The target is an HTH arsR-type domain-containing protein from Vibrionales.

Target sequence: MGDSMLQSATEASELLKIMAHPERLIVMCKLIEGEKGVGELFEGSTLSQSAFSQHLTVLRKHNIIKARKVSQQVFYSISDGRVAPLIEAFNQVFCKQ

Starting nanobody, numbered sequentially along the chain: DVQLVESGGGLVQPGGSLRLSCAASGRTSSIYAMGWFRQAPGKEREFIGAIYWEVGVAYYAVSEKGRFTISRDNSKNTLYLQMNSLRPEDTAVYYCAASERIGGLRKEQYYDYWGQGTLVTVSS

This is the structural model for those sequences.
């Protein structure tokens, strides 16, 4: 019982580490609304385009989001089924929406 | 394929309560989330709420005022919508929908399977 709880907490902790950045949280919040292009995701960011792109790379490398290339455009969507329920909970706690 | 069948609609007086059910059958292991929509006469279909099937976490349209509760019973592959304090404005055809997709679940285009709908009439 204790080992099962520790394993679950470890998995959650690793996911939370990947999610724990304001820019990455905002990207995930936008993507729970559906697939979006890079321009929509970058809108409102104060980062350089290259710094912002590094956050997308972190999320993609850890299978949080996935890319779909259409012609010369890239669209992103959430690929980890645990993320959307968590982001909805965060919204309810922090944004009261 | 997944088949969805709603039940529990009917005539109810203002202030009353009603519970809708939606039984899912077929290839149900692929379902990521299930939700409720409604369409009043002359209006577009609107999102009420949904539940992430495996974890059982429900969420609702921003406009929802807490009168409706979504739940599910995994053993029966059944989704529920409990509606309380019903008003004439709640009169609509209520649809159950299921999605295999992650994300976009407030929008009807992200739902892959739909029931035929059940009519709820709130009138004295």
């Amino acid at each position: 019982m204790g080992d099962s709880m520790l394993q679950s907490a470890t998995e959650a902790s690793e996911l939370l580490k990947i999610m724990a950045h304001p820019e990455r949280l905002i990207v995930m919040c936008k993507l729970i609304e559906g697939e979006k292009g890079v321009g929509e995701l970058f809108e409102g960011s104060t980062l350089s385009q290259s710094a912002f792109s590094q956050h997308l790379t972190v999320l993609r490398k850890h299978n949080i989001i996935k890319a779909r290339k259409v012609s010369q455009q890239v669209f992103y969507s959430i690929s980890d089924g645990r993320v959307a329920p968590l982001i909805e909970a965060f919204n309810q706690v922090f944004c009261k929406q | 394929d997944v088949q969805l069948v709603e039940s529990g609609g009917g005539l109810v007086q203002p202030g009353g309560s009603l519970r809708l059910s939606c039984a899912a059958s077929g290839r149900t292991s692929s379902i990521y989330a299930m939700g409720w929509f409604r369409q009043a006469p002359g209006k577009e279909r609107e999102f009420i709420g949904a539940i992430y099937w495996e974890v059982g976490v429900a969420y609702y349209a921003v406009s929802e005022k807490g009168r409706f509760t979504i739940s599910r019973d995994n053993s029966k592959n059944t989704l529920y919508l409990q509606m309380n304090s019903l008003r004439p404005e709640d009169t609509a055809v209520y649809y159950c929908a299921a999605s295999e997709r992650i994300g976009g679940l407030r929008k009807e285009q992200y739902y892959d399977y739909w029931g035929q709908g059940t009519l709820v009439t709130v009138s004295s």

Nothing here is measured at the bench: both the structures and the effect of each mutation are computed predictions.

The first variant makes G104Y in CDR3 of the starting nanobody, which serves as the reference until a variant outranks it. G104 forms a backbone-to-backbone hydrogen bond with target I32. For this variant, the predicted strength of binding shrinks. The binder cannot be placed reliably on the target, so it is only an inference that a large ring fits poorly where the backbones meet.

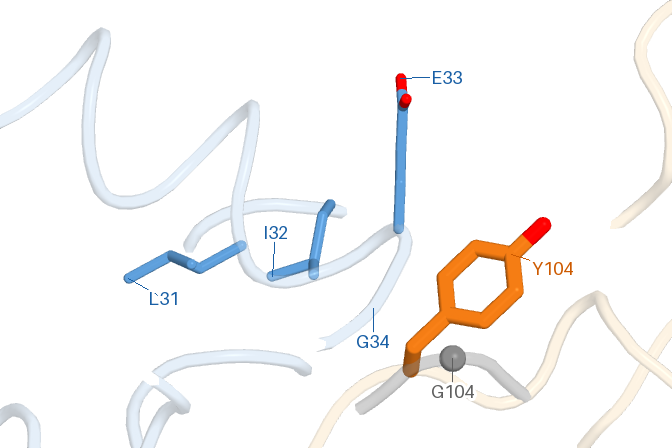
G104Y beside target L31, I32, E33 and G34, with the old side chain in gray, the new one in orange and target residues in blue. Each close-up shows one of several predicted models, with close polar atoms joined by dashes; the text follows the consensus of the predictions, so the two can differ.

Y52I and I102V come together. In CDR2, Y52 lies against target helix residues A84, P85 and E88, while I102 in CDR3 contacts target I78 and G81. With both mutations, the binder likely ranks below the reference. No dependable bound arrangement emerges. Each side chain becomes smaller and may cover less of the target, but their effects cannot be separated.

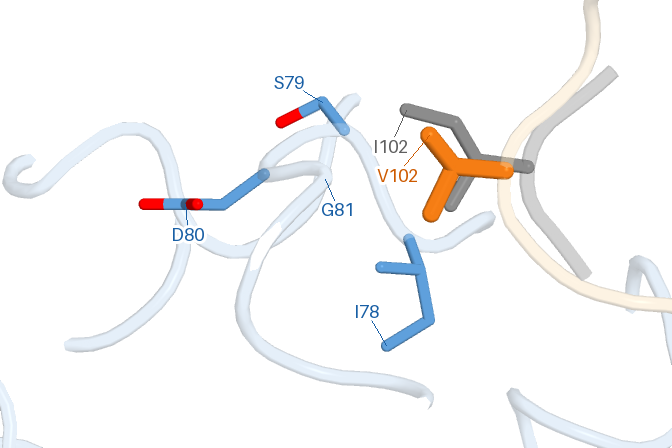
I102V with target I78, S79, D80 and G81.

Y59T replaces a CDR2 tyrosine that rests against target E88. The predicted affinity far exceeds that of the reference, and Y59T is carried forward. T59 still touches E88 and now hydrogen-bonds to it. Binder Y52 also gains a hydrogen bond to E88, and binder V57 meets target P85. The shorter side chain probably brings its hydroxyl within reach of the carboxylate while letting CDR2 settle against the helix.

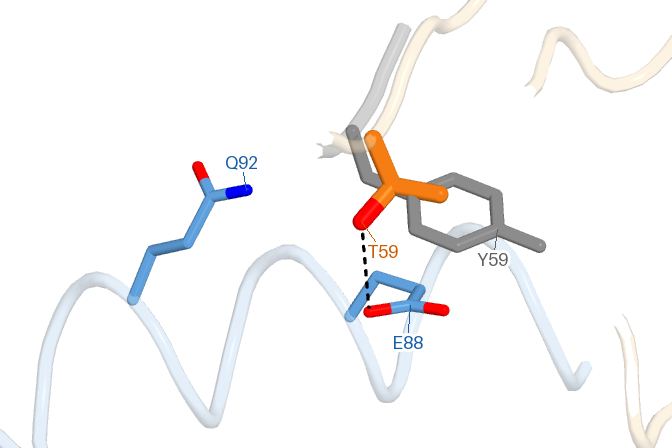
Y59T with target E88 and Q92.

The next variant pairs Y32N in CDR1 with G103W in CDR3. Y32 contacts target G81 and hydrogen-bonds to its backbone, whereas G103 only grazes target L31 and I32. The pair leaves the modelled hold on the target looser than the reference's. N32 has no lasting contact, and W103 spreads over target I32, G34, E35, S77 and I78. Binder I102 reaches target D80, but binder Y110 loses its hydrogen bond to the backbone of target E35. The indole may gain its surface by disturbing the rest of CDR3.

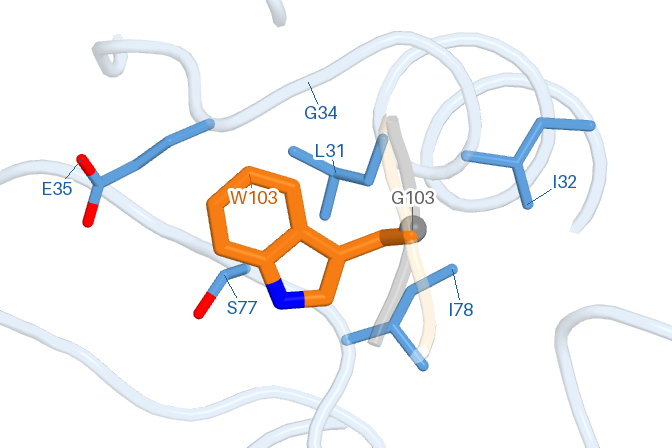
G103W among target L31, I32, G34, E35, S77 and I78.

Y32Q changes only the CDR1 tyrosine that touches and hydrogen-bonds to target G81. The predicted strength of binding persists at about the same level, and the reference keeps Y32. Q32 makes no stable contact, and binder V55 leaves target P85. Meanwhile, binder I102 gains target D80, and binder K107 is no longer near the similarly charged target K36. These shifts may cancel. Y32 thus seems dispensable, which casts suspicion on G103W in the previous pair without isolating it.

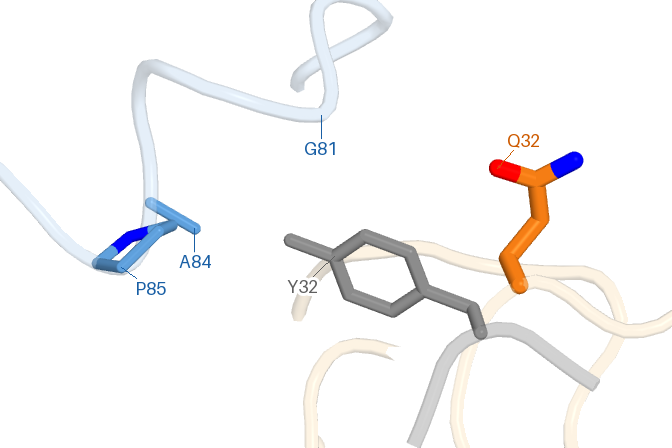
Y32Q with target G81, A84 and P85.

V57L lengthens a CDR2 side chain that sits against target P85. With V57L, the binder likely ranks above the reference, and it becomes the new reference. L57 touches the same proline, so no new partner explains the gain. Leucine's longer reach may simply fit the nonpolar ring more closely.

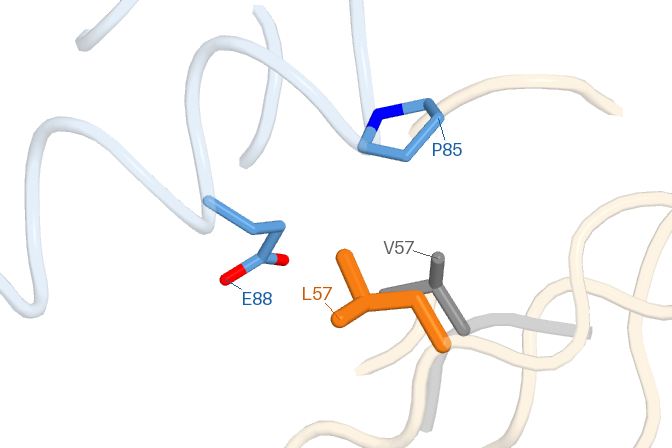
V57L with target P85 and E88.

L105W enlarges a CDR3 residue that just brushes target I32. The computed affinity trails that of the reference by a wide margin. W105 lies against target A84, and binder L57 picks up target E88, but the hydrogen bonds from binder Y52 to target E88 and from binder K107 to the target E33 backbone disappear. The bulky ring plausibly pushes both loops out of their preferred positions.

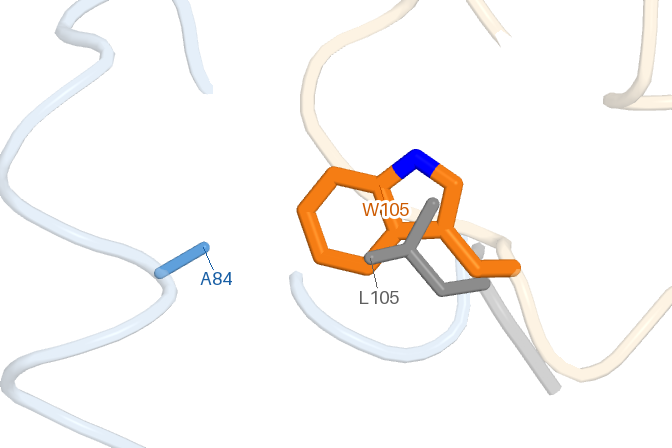
L105W with target A84.

G104I and Y110P both alter CDR3. G104 bonds through its backbone to target I32, while Y110 covers target G34 and hydrogen-bonds to the backbone of E35. Together they leave the predicted hold much looser. I104 keeps the backbone bond and contacts target I32 and E33, but P110 finds no steady partner. Binder V55 loses target P85, and binder K107 loses both its bond to target E33 and its proximity to K36. Proline cannot replace the tyrosine's ring or hydroxyl and may bend the loop, though I104 could share the blame.

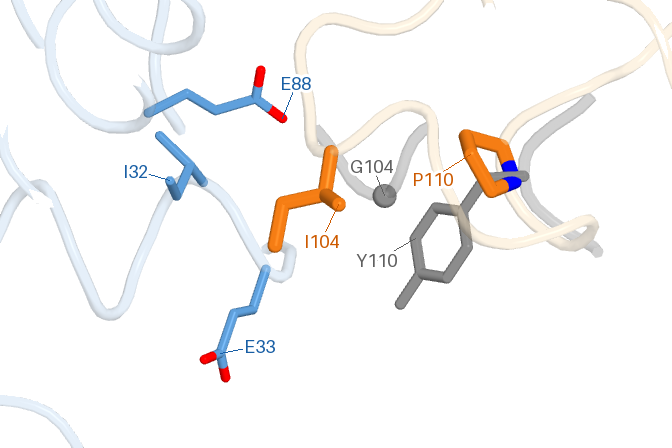
G104I and Y110P, with the old binder laid onto the new pose and target I32, E33 and E88 drawn.

Y52L replaces the CDR2 tyrosine that spans target A84, P85 and E88 and hydrogen-bonds to E88. For this variant, the expected strength of binding shrinks sharply. Its position on the target is uncertain. Leucine is hydrophobic but has neither a flat ring nor a hydroxyl, which suggests that nonpolar bulk alone is not enough here.

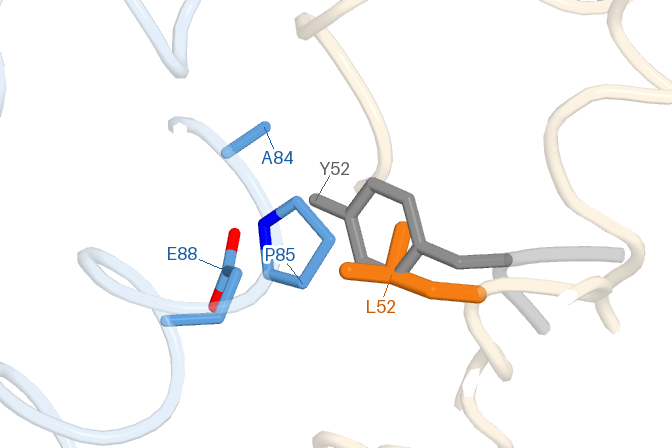
Y52L with target A84, P85 and E88.

T59N exchanges the CDR2 threonine that touches and hydrogen-bonds to target E88 for another small polar residue. With T59N, the binder likely ranks below the reference. N59 keeps both interactions, so the contacts do not explain the drop. The branched threonine may hold its donor in a better orientation than the more flexible amide does.

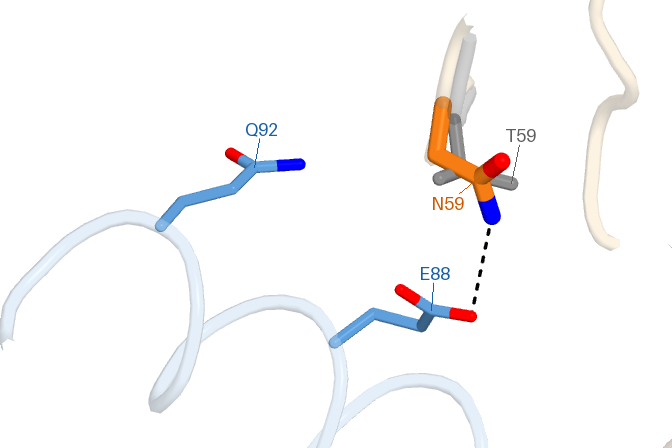
T59N with target E88 and Q92.

A58E in CDR2 is combined with G104Q in CDR3. A58 makes only glancing contact with target Q92, and G104 has its backbone bond to target I32. The affinity predicted for the pair falls far short of the reference's. E58 makes no sustained contact, and Q104 retains the backbone bond. Binder Y52 no longer lies against target E88, while binder K107 loses its bond to target E33 and moves away from K36. An added negative charge near the helix bearing E88, a side chain at 104, or both could be responsible.

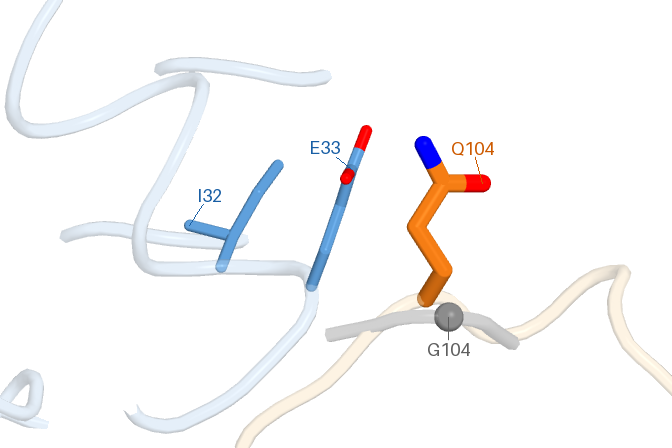
G104Q with target I32 and E33, the old binder laid onto the new pose.

L57F and I102L change CDR2 and CDR3 together. In the reference, L57 touches target P85, and I102 touches target I78, S79 and G81. The pair leaves the modelled hold tighter, and both mutations pass into the reference. F57 extends along target P85, E88 and A89, while L102 keeps the isoleucine's partners and adds D80. Broader coverage of the helix and a closer fit to the adjoining loop are both plausible, and neither mutation can be credited alone.

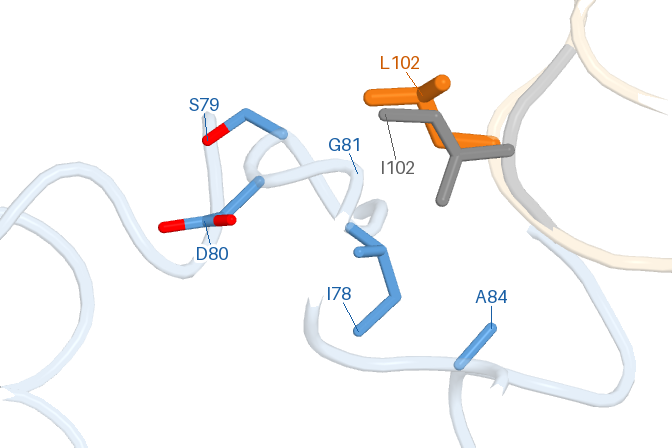
I102L with target I78, S79, D80, G81 and A84.

F57W enlarges the CDR2 ring lying across target P85, E88 and A89. For this variant, the computed strength of binding declines. W57 touches only P85, binder V55 loses that proline, and the salt bridge between binder R106 and target E88 breaks. The indole appears too large to lie where the phenyl ring does without displacing its neighbours.

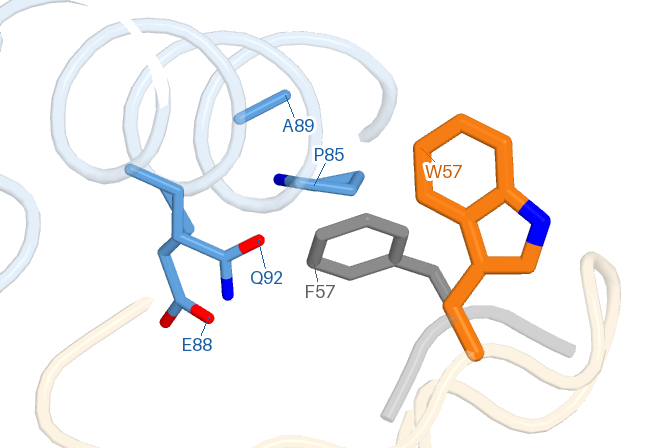
F57W with target P85, E88, A89 and Q92.

V55M alters another CDR2 residue in contact with target P85. With V55M, the binder likely ranks lower than the reference. M55 still meets P85, leaving no clear explanation in the contacts. A flexible methionine may cost more to hold in place than a compact valine, with nothing gained in return.

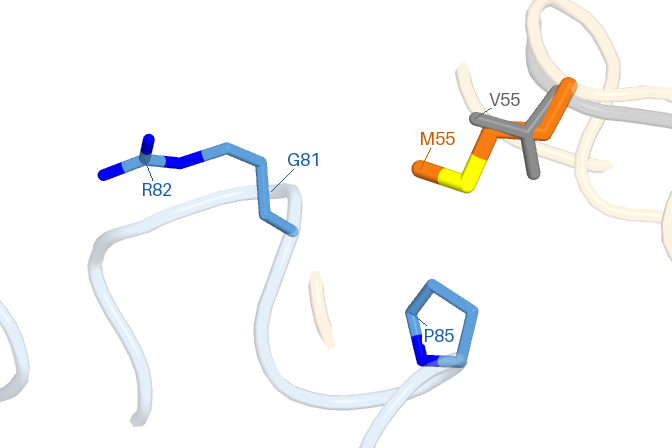
V55M with target G81, R82 and P85.

Y52N and T59N replace the CDR2 hydroxyl groups that hydrogen-bond to target E88, along with the ring that also covers A84 and P85. The expected affinity lags far behind that of the reference. No trustworthy picture of the complex results. T59N is already unfavorable alone, and shortening residue 52 probably adds to the loss, even though asparagine can donate hydrogen bonds.

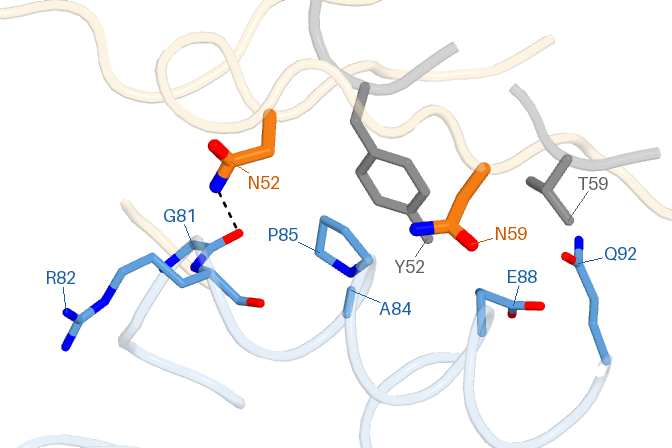
Y52N and T59N with target G81, R82, A84, P85, E88 and Q92.

F57E is paired with G104I. F57 in CDR2 covers target P85, E88 and A89, and G104 in CDR3 bonds to the backbone of target I32. These mutations leave the predicted hold far looser, and the binder has no well-defined placement. Glutamate would put a negative charge on a partly nonpolar patch beside target E88, although G104I may contribute as well.

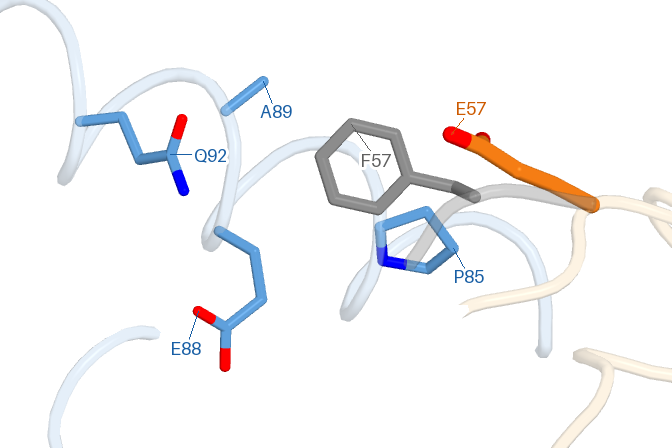
F57E with target P85, E88, A89 and Q92.

Y52R puts a positive charge in place of the CDR2 tyrosine that rests on target A84, P85 and E88 and bonds to that glutamate. For this variant, the predicted strength of binding drops steeply. The bound geometry is too uncertain to assign contacts. Arginine could in principle pair with E88, but charge apparently does not make up for the tyrosine's shape.

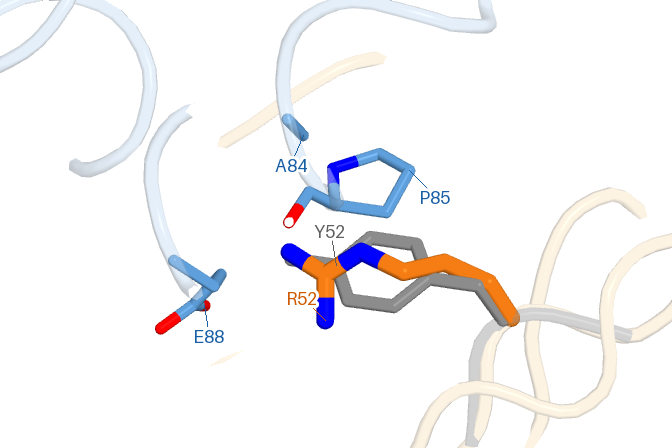
Y52R laid onto the earlier design's pose, with target A84, P85 and E88.

L102Y and G104Y introduce aromatic rings into CDR3. L102 contacts target I78, S79, D80 and G81, and G104 makes the backbone bond to target I32. With both, the binder likely ranks far below the reference. Y102 keeps the same partners, and Y104 keeps the bond while touching target I32, E33 and E88. Binder Y110 switches its hydrogen bond from the backbone of target E35 to that of E33, and binder K107 loses its E33 bond and its closeness to target K36. The added bulk seems to rearrange the loop, consistent with the poorer result for G104Y alone.

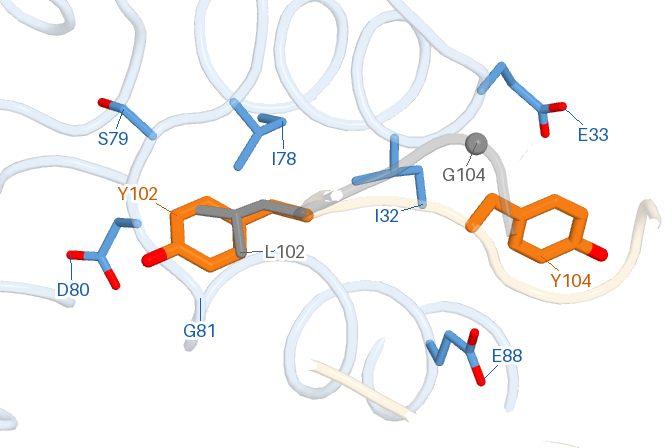
L102Y and G104Y with target I32, E33, I78, S79, D80, G81 and E88.

The best design overall carries V57F, Y59T and I102L relative to the start. It is predicted to bind far better than the starting nanobody, with moderate confidence in its modelled interface.

Final sequence: DVQLVESGGGLVQPGGSLRLSCAASGRTSSIYAMGWFRQAPGKEREFIGAIYWEVGFATYAVSEKGRFTISRDNSKNTLYLQMNSLRPEDTAVYYCAASERLGGLRKEQYYDYWGQGTLVTVSS

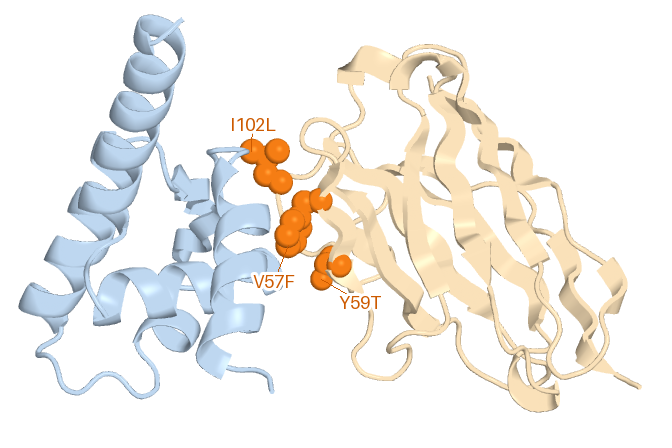
The whole final complex, with the target in pale blue, the binder in pale orange and the side chains that differ from the start as orange spheres.

The predictions favor a binder whose CDR2 covers the target helix at A84, P85, E88 and A89 while offering hydrogen bonds to E88. That means tyrosine at binder position 52, where every variant with a replacement fares worse, and threonine rather than tyrosine or asparagine at 59. Around target P85, they favor a compact valine at 55 and a hydrophobic residue at 57, where leucine beats valine and phenylalanine, together with L102, does best. Binder R106 adds a salt bridge to target E88.

In CDR3, the favored arrangement has leucine at 102 against target I78 through G81, glycine at 104 bonded to the target I32 backbone, and K107 and Y110 bonded to the backbones of target E33 and E35. Position 32 in CDR1 appears less demanding, since glutamine does about as well as tyrosine. The predictions argue against tryptophan at 57 or 105, methionine at 55 and tyrosine at 104. On the weaker evidence of paired mutations, they also disfavor other side chains at 104, valine or tyrosine at 102, tryptophan at 103, proline at 110 and acidic residues at 57 or 58. On this target, extra contact from a bulky side chain is not expected to help when it displaces the hydrogen bonds already in place.